The target was a serine/threonine protein phosphatase from Gammaproteobacteria.

Target sequence: MKIIGGWRYVYASVPGVAHRASGTECQDAGAVQRVPMADADPVLVLAAADGAGSATEARIGAELACQTFLAEGTAWLSTATAEDWTRAVAERLLQCIQTALIQRAAEENQPVREFACTLLGAVVASDRALFLQIGDGAIVIGNGDDYRPVFWPQTGEYANETWFVTDPNAATRLEFAILAEPVAEIALLTDGLQPLALHYQNRQAHAPFFRPLFQRLRTVPEPGCPADLISALERFLDAPHLNQRTHDDKTLILASRVIPPITLTDADSDSDPDVSGCALREDCRDDTV

Starting binder sequence: SSEDEKKVKELLKELKEALEKLKKNPNDKETVKRMIELTKEIVKLSKKFPDEAAILLYMILFQLDAILDDGSEEEKKRIIEEIENQIKEIENA

This is the structural model for those sequences.
């Protein structure tokens, strides 16, 4: 029996061939947390980070960035109102991450640049979502057939330059969006997967990449993150032909939920409920999909 | 390359025949298991494929595992339709 409601999600991260050959660990990180809400569906808090190849503590930096985003995002949700879903919240979450990295660097007697990483962050509530990004990688949203990146990469050489959360001007490079509608499906991917997942010339997400992955995720019978699916996704990400196409670490987070349909009569709630007066209204609808 | 290309065409034909059988009965686990083995053989020969086509073969493997799971027949039909499209893209590579 399949439980219809709730979030199904999977997180997988595999080291790239360069790190595997040198015996070093994967420098990407990702994290997902379900946050229960008293009067609403659970909120999903997601983060992914790509540790800089030049940084000696890249994995620790990426992990700390993700953990801090989840902890601070969760804490914010406990007191947030609809008015609090603004750029100021995204800037505060970034500042919390920067503070955590600076403190860790000081504790280890190292420059903060040794903890450099990118950041993808999302908070997905029942009826809205917040997105933020510093650096490459992508946040992709969709509905089962069509998928789009939340932030379009800029064209041109300078627009494609990678920024890290640790850079002095990181806040000026923060991409931020609020979507005031339900989000059914979301993916976070590090830049190792961008060549497979995005068509830059067309400014589109590559639907043949996302559709099969989300189709598999929707078959999961219970909410949560099943170990079988994690293992299957790891095998896919570590396939020889993917490793030949990209040498970077590969991290993918996928999440899916069922969104109840919105009726057309919600916007016009003043209608008289007199049944005999609605003789012209067609009561049967063709619910096609 | 001509021997490998001929073998790949033969295996793709067998894969398409298995797909047609699976379309008639999405719960046919024997056919799914055969499709998995056929796809694995094509992957072994695909070192000379364009990377895009090889990636689609790995997606087919990922999705065939999902069909083996106890899911709804409707979800299996949607997966089968996507596999058909992916095979068409592989043939055009």
């Amino acid at each position: 029996m399949k439980i219809i409601g709730g979030w199904r999600y999977v997180y997988a991260s595999v080291p790239g061939v360069a790190h595997r050959a040198s015996g070093t660990e994967c420098q990407d990180a990702g994290a997902v947390q379900r946050v229960p809400m008293a009067d609403a569906d659970p909120v999903l808090v997601l983060a992914a980070a790509d540790g800089a190849g030049s940084a000696t503590e890249a994995r620790i930096g990426a992990e700390l960035a993700c953990q801090t985003f989840l902890a601070e995002g969760t804490a914010w949700l406990s007191t947030a109102t609809a008015e609090d879903w603004t750029r100021a919240v995204a800037e505060r979450l970034l500042q919390c991450i920067q503070t955590a990295l600076i403190q860790r660097a000081a504790e280890e007697n190292q420059p903060v640049r040794e903890f450099a990483c990118t950041l993808l962050g999302a908070v997905v509530a029942s009826d809205r979502a917040l997105f933020l990004q510093i650096g490459d990688g992508a946040i992709v949203i969709g509905n089962g057939d069509d998928y789009r990146p939340v932030f379009w990469p800029q064209t041109g050489e300078y627009a494609n330059e990678t920024w890290f959360v640790t850079d002095p001007n990181a806040a000026t490079r923060l991409e931020f969006a609020i979507l005031a509608e339900p989000v059914a499906e979301i993916a976070l991917l590090t830049d190792g997967l961008q060549p497979l997942a995005l068509h830059y010339q067309n400014r589109q997400a590559h639907a043949p990449f996302f559709r099969p992955l989300f189709q598999r995720l929707r078959t999961v019978p219970e909410p949560g993150c099943p170990a079988d699916l994690i293992s299957a996704l790891e095998r896919f990400l570590d396939a020889p032909h993917l490793n030949q196409r990209t040498h970077d670490d590969k991290t993918l987070i996928l999440a899916s939920r069922v969104i109840p349909p919105i009726t057309l009569t919600d916007a016009d709630s003043d209608s008289d409920p007199d049944v005999s007066g609605c003789a012209l209204r067609e009561d049967c609808r063709d619910d096609t999909v | 390359s001509s021997e490998d290309e001929k073998k790949v065409k033969e295996l793709l034909k067998e894969l398409k025949e298995a797909l047609e059988k699976l379309k008639k009965n999405p719960n046919d686990k024997e056919t799914v298991k055969r499709m998995i083995e056929l796809t694995k053989e094509i992957v072994k020969l695909s070192k000379k494929f364009p990377d895009e086509a090889a990636i689609l073969l790995y997606m087919i493997l990922f999705q065939l595992d999902a069909i083996l799971d106890d899911g709804s027949e409707e979800e299996k039909k949607r997966i089968i339709e996507e596999i058909e499209n992916q095979i068409k893209e592989i043939e055009n590579a």

All structures were predicted, and each outcome came from comparing predictions rather than from measurement.

## Trial 1: Glu82

Changing glutamate 82 to tyrosine in helix 4 of the starting binder, which served as the template, greatly reduced predicted binding. Glu82 had rested against target Arg211 and formed a salt bridge with it, whereas the variant could not be placed reliably on the target. A neutral aromatic ring cannot supply that charge pairing, which probably accounted for the loss.

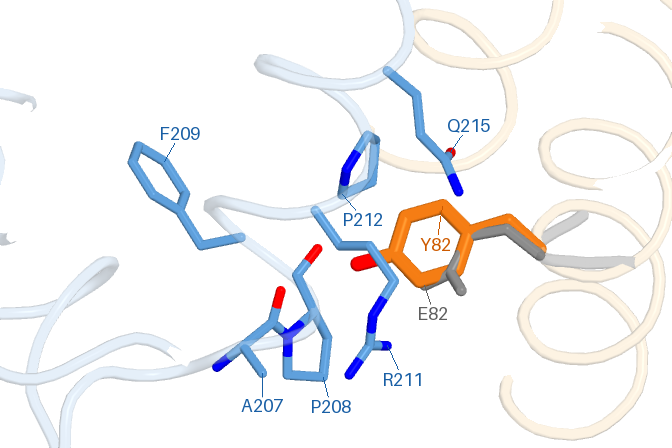
Glutamate 82 to tyrosine, overlaid on the template's pose near target Arg211, Pro212 and Gln215, with the old side chain gray, the new one orange and target residues blue. Each close-up shows one of several predicted models, with close polar atoms joined by dashes; some don't hold up in repeat predictions, and the text doesn't count them.

## Trial 2: Asp69, Arg78 and Ile79

A variant combining aspartate 69 to glutamate, arginine 78 to serine and isoleucine 79 to leucine ranked worse than the template. In helix 4, Ile79 had packed against target Gln215, and Arg78 had grazed Gln215 and Val289; Asp69, in helix 3, had just reached target Arg216. The new binding geometry was uncertain. Altered packing at position 79 may have contributed, but no replacement was tested separately.

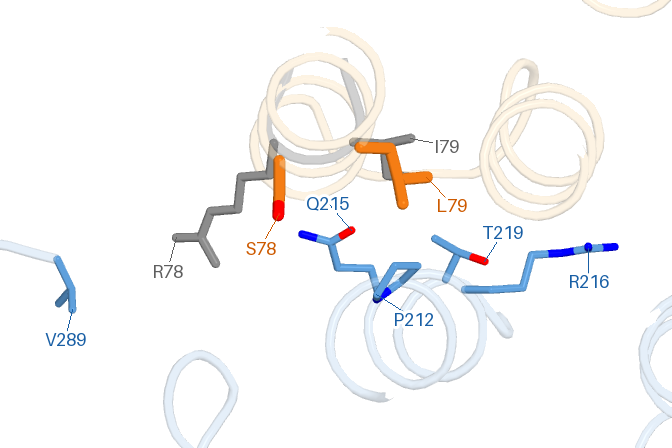
Isoleucine 79 to leucine and arginine 78 to serine, overlaid on the template's pose near target Gln215, Arg216 and Val289.

## Trial 3: Phe62

The replacement of phenylalanine 62 with tyrosine, in helix 3, was expected to reduce affinity. Phe62 had nestled among target Leu213, Arg216, Leu229, Ala232 and Leu233, with a backbone hydrogen bond to Arg216. No dependable arrangement emerged for the variant. Tyrosine adds only a hydroxyl, suggesting that this largely nonpolar pocket lacked either the room or a hydrogen-bonding partner for it.

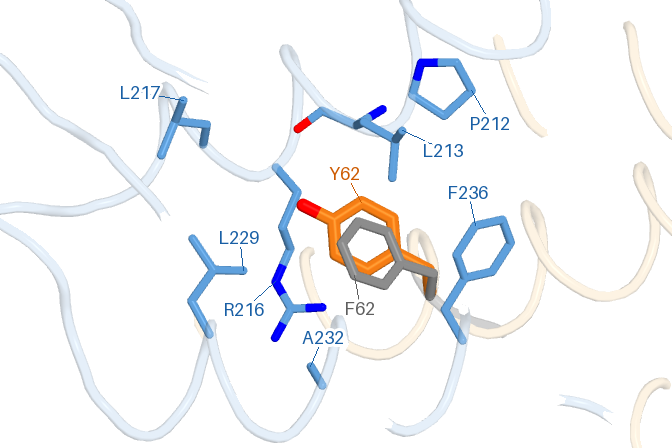
Phenylalanine 62 to tyrosine, superimposed on the template's pose among target Leu213, Arg216, Leu229 and Ala232.

## Trial 4: Lys47, Met59 and Gln63

With lysine 47 to glutamate, methionine 59 to leucine and glutamine 63 to tyrosine, the design scored far below the template. In helix 3, Met59 had covered target Phe209, Pro212 and Phe236, while Gln63 had lain against Pro212 and hydrogen-bonded to Gln215. Binder Lys47, in a loop, had no persistent contact. The variant's placement was unresolved; disruption at the two helical positions was plausible, although the effects could not be separated.

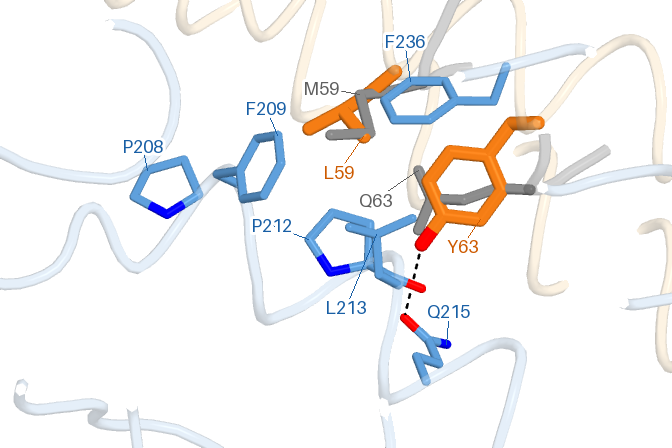
Methionine 59 to leucine and glutamine 63 to tyrosine, beside target Phe209, Pro212, Gln215 and Phe236.

## Trial 5: Met59

Changing methionine 59 to valine made the design less likely to bind, by the model. The complex was too uncertain to assign new contacts. Valine is also hydrophobic, but it is shorter and less suited to a helix, and it may have failed to span target Phe209, Pro212 and Phe236 as methionine had.

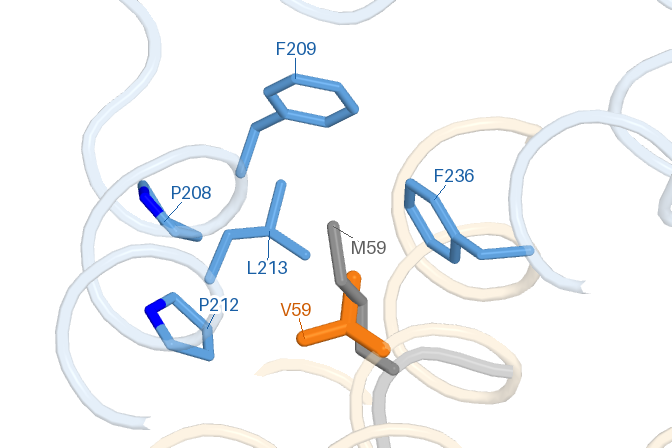
Methionine 59 to valine, shown with target Phe209, Pro212 and Phe236.

## Trial 6: Tyr58, Phe62 and Arg78

Together, tyrosine 58 to phenylalanine, phenylalanine 62 to serine and arginine 78 to lysine sharply reduced predicted binding. Tyr58, in helix 3, had packed against target Phe236, Ala239, Pro240 and His241 and hydrogen-bonded to the histidine. The variant, which had no well-defined placement, lacked both that tyrosine's hydroxyl and the pocket-filling ring at position 62. Either loss could have mattered, and a contribution from the peripheral position 78 was not excluded.

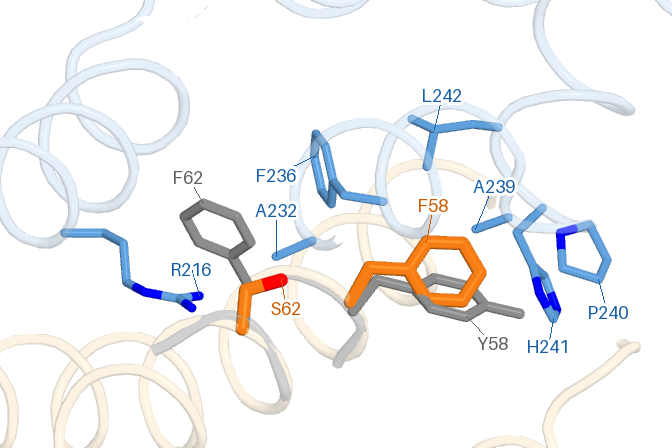
Phenylalanine 62 to serine and tyrosine 58 to phenylalanine, overlaid on the template's pose near target Arg216, Phe236 and His241.

## Trial 7: Met59, Gln63 and Arg78

The combination of methionine 59 to alanine, glutamine 63 to tyrosine and arginine 78 to lysine ranked far worse than the template. No trustworthy complex was obtained. Alanine probably left the patch around target Phe209 poorly covered, and tyrosine may have disrupted the hydrogen bond to target Gln215. Both variants containing Tyr63 fared very poorly, but both also lacked Met59, so the cause remained ambiguous.

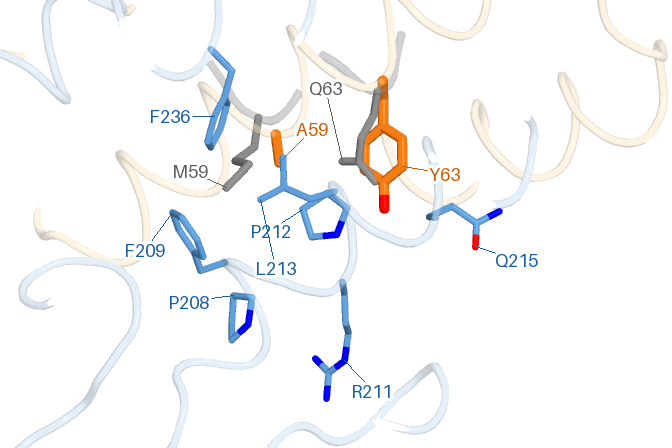
Methionine 59 to alanine and glutamine 63 to tyrosine, near target Phe209, Pro212, Gln215 and Phe236.

## Trial 8: Phe62

Changing phenylalanine 62 to asparagine was expected to reduce affinity greatly. The model could not position this variant with confidence. A small polar amide would replace little of the ring's contact with the target's leucines and would be costly to remove from water, which may explain a larger loss than with tyrosine.

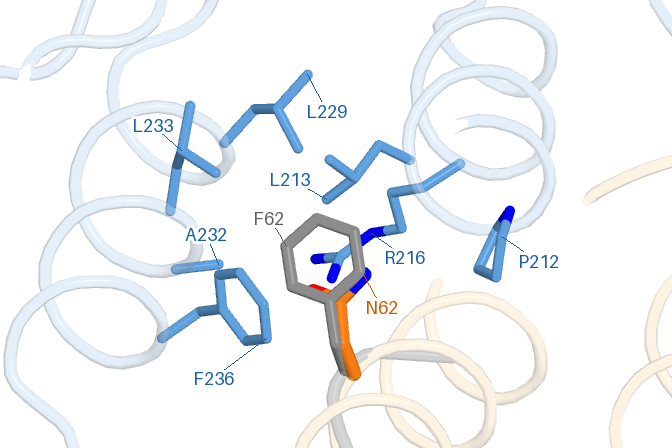
Phenylalanine 62 to asparagine, superimposed on the template's pose among target Leu213, Leu229 and Leu233.

## Trial 9: Phe62

A variant carrying phenylalanine 62 to isoleucine scored below the template. Its contacts could not be established, but the penalty was milder than with asparagine. Taken with the tyrosine result, this suggested that the pocket preferred both nonpolar character and the particular size and flat shape of phenylalanine.

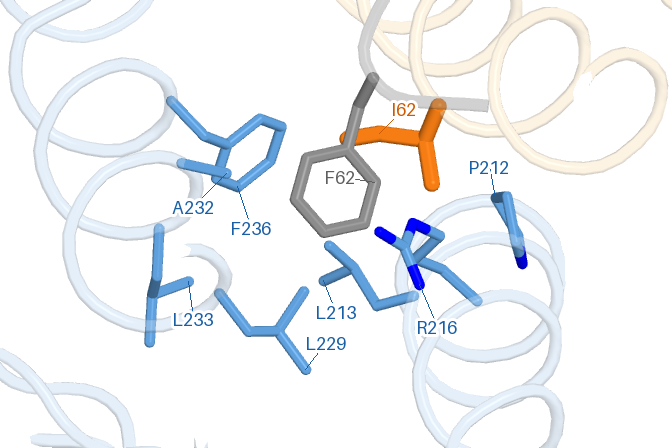
Phenylalanine 62 to isoleucine, shown with target Leu213, Leu229, Leu233 and Phe236.

## Trial 10: Asp70, Gly71 and Glu74

With aspartate 70 to glycine, glycine 71 to alanine and glutamate 74 to lysine, predicted binding was greatly improved, and this variant succeeded the starting design as the template. Positions 70 and 71 lay in a loop and position 74 in helix 4. None touched the target consistently before or after, so their contacts did not explain the gain. Altered loop geometry or less repulsion within this acidic stretch of the binder may have helped, but no single replacement could be credited.

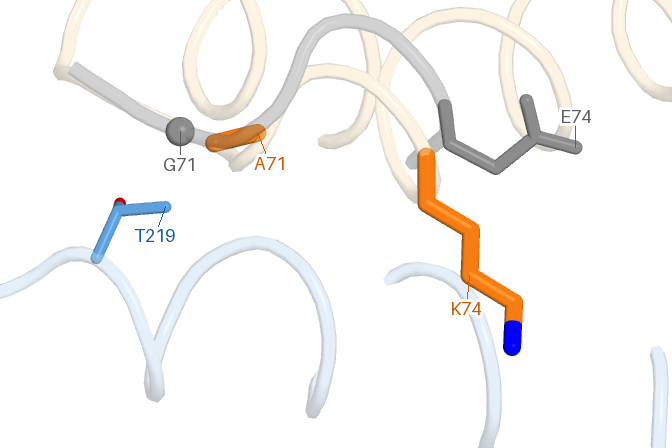
Glutamate 74 to lysine and glycine 71 to alanine near target Thr219, with the earlier binder overlaid on the variant's pose.

## Trial 11: Ser46, Asp51 and Phe62

Combining serine 46 to histidine, aspartate 51 to serine and phenylalanine 62 to tyrosine made the design far less likely to bind, by the model, and the template was kept. The loop residue His46 brushed target His241, where the template's serine had made no lasting contact. Ser51, in helix 3, lost the aspartate's light contact with target Arg245, against which binder Phe49 now packed.

Tyr62 retained target Leu213, Arg216 and Phe236, lost Pro212 and Leu233, and gained Ala232 and a backbone hydrogen bond to Arg216. A poorer pocket fit would agree with trial 3, although the other replacements may have added to the penalty.

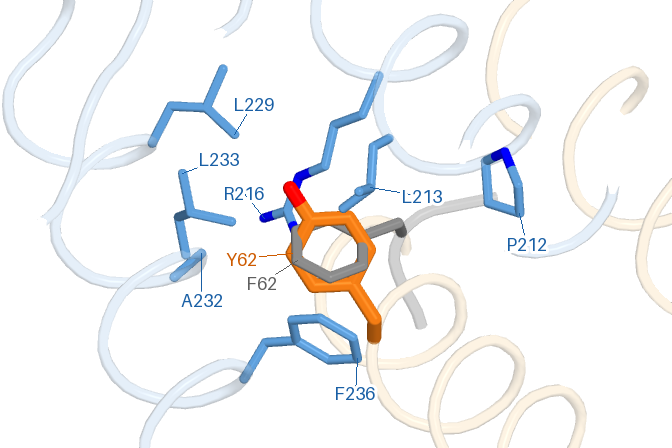
Phenylalanine 62 to tyrosine, among target Leu213, Arg216, Ala232, Leu233 and Phe236.

## Trial 12: Asp69

Changing aspartate 69 to methionine was expected to enhance affinity, and the variant became the template. A salt bridge with target Arg216 gave way to glancing contacts with Arg216 and Thr219. Elsewhere, binder Ser46 gained a hydrogen bond to target His241, and binder Arg78 gained one to the backbone of target Gly144 while approaching the like-charged Arg218. The benefit may therefore have come from adjustments across the interface more than from methionine's own packing.

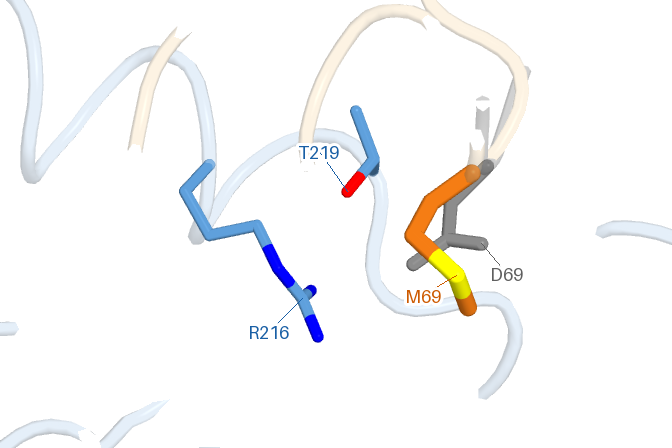
Aspartate 69 to methionine, beside target Arg216 and Thr219.

## Trial 13: Asp65

The variant with aspartate 65 to glutamine, in helix 3, ranked worse and was not retained. Both side chains only skimmed target Arg216, so the contacts offered no clear explanation. Removing a negative charge near that arginine may have weakened a longer-range attraction.

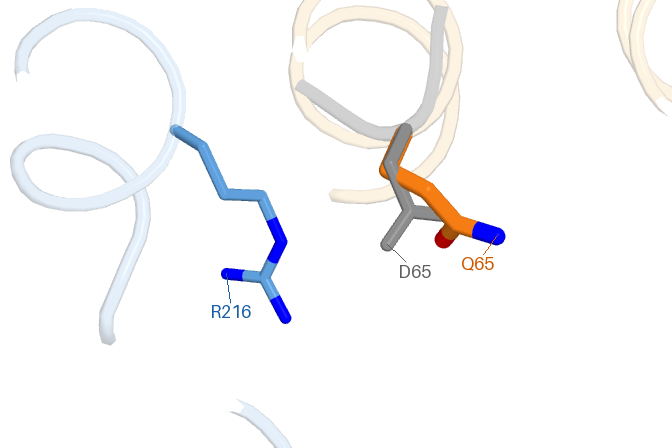
Aspartate 65 to glutamine, next to target Arg216.

## Trial 14: Met69

Predicted binding was essentially unchanged by methionine 69 to asparagine, and the template kept methionine. Asn69 packed against target Arg216, whereas Met69 had only grazed Arg216 and Thr219. The similar standing of two such different neutral residues suggested that this position did not require a hydrophobic side chain.

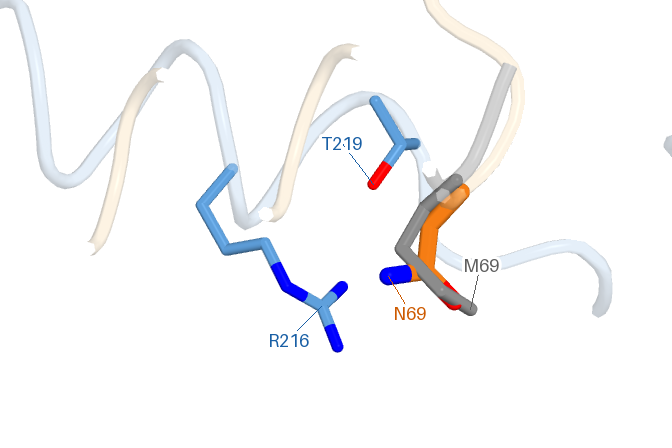
Methionine 69 to asparagine, beside target Arg216 and Thr219.

## Final design and interface preferences

The best design came from trial 12 and ranked far better than the start. It carried aspartate 69 to methionine, aspartate 70 to glycine, glycine 71 to alanine and glutamate 74 to lysine, and its interface was predicted with confidence.

Final binder sequence: SSEDEKKVKELLKELKEALEKLKKNPNDKETVKRMIELTKEIVKLSKKFPDEAAILLYMILFQLDAILMGASEKEKKRIIEEIENQIKEIENA

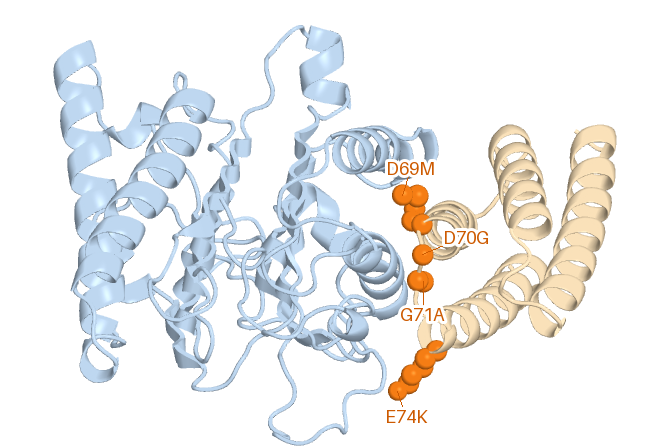
The whole final complex, with the target pale blue, the binder pale orange and side chains that differ from the start as orange spheres.

The predictions favored a hydrophobic face on binder helix 3, with phenylalanine at 62 in the pocket lined by target Leu213, Leu229 and Leu233, and a long nonpolar side chain at 59 across target Phe209, Pro212 and Phe236. Binder Ile55 and Tyr58 extended this face, though neither was tested alone.

Around that core, they favored complementary polar groups: an acid at 82 for target Arg211, and aspartate over glutamine at 65 near Arg216. The final model also paired binder Gln63 with target Gln215, Ser46 with His241, Glu75 with Arg218 and Arg78 with Asp145, although these contributions were not isolated. A neutral residue suited position 69, and Gly70, Ala71 and Lys74 were favored as a set despite making no stable target contact. By these predictions, the changes to avoid were shrinking Phe62 or making it more polar, shortening Met59, and removing the negative charge at 65 or 82.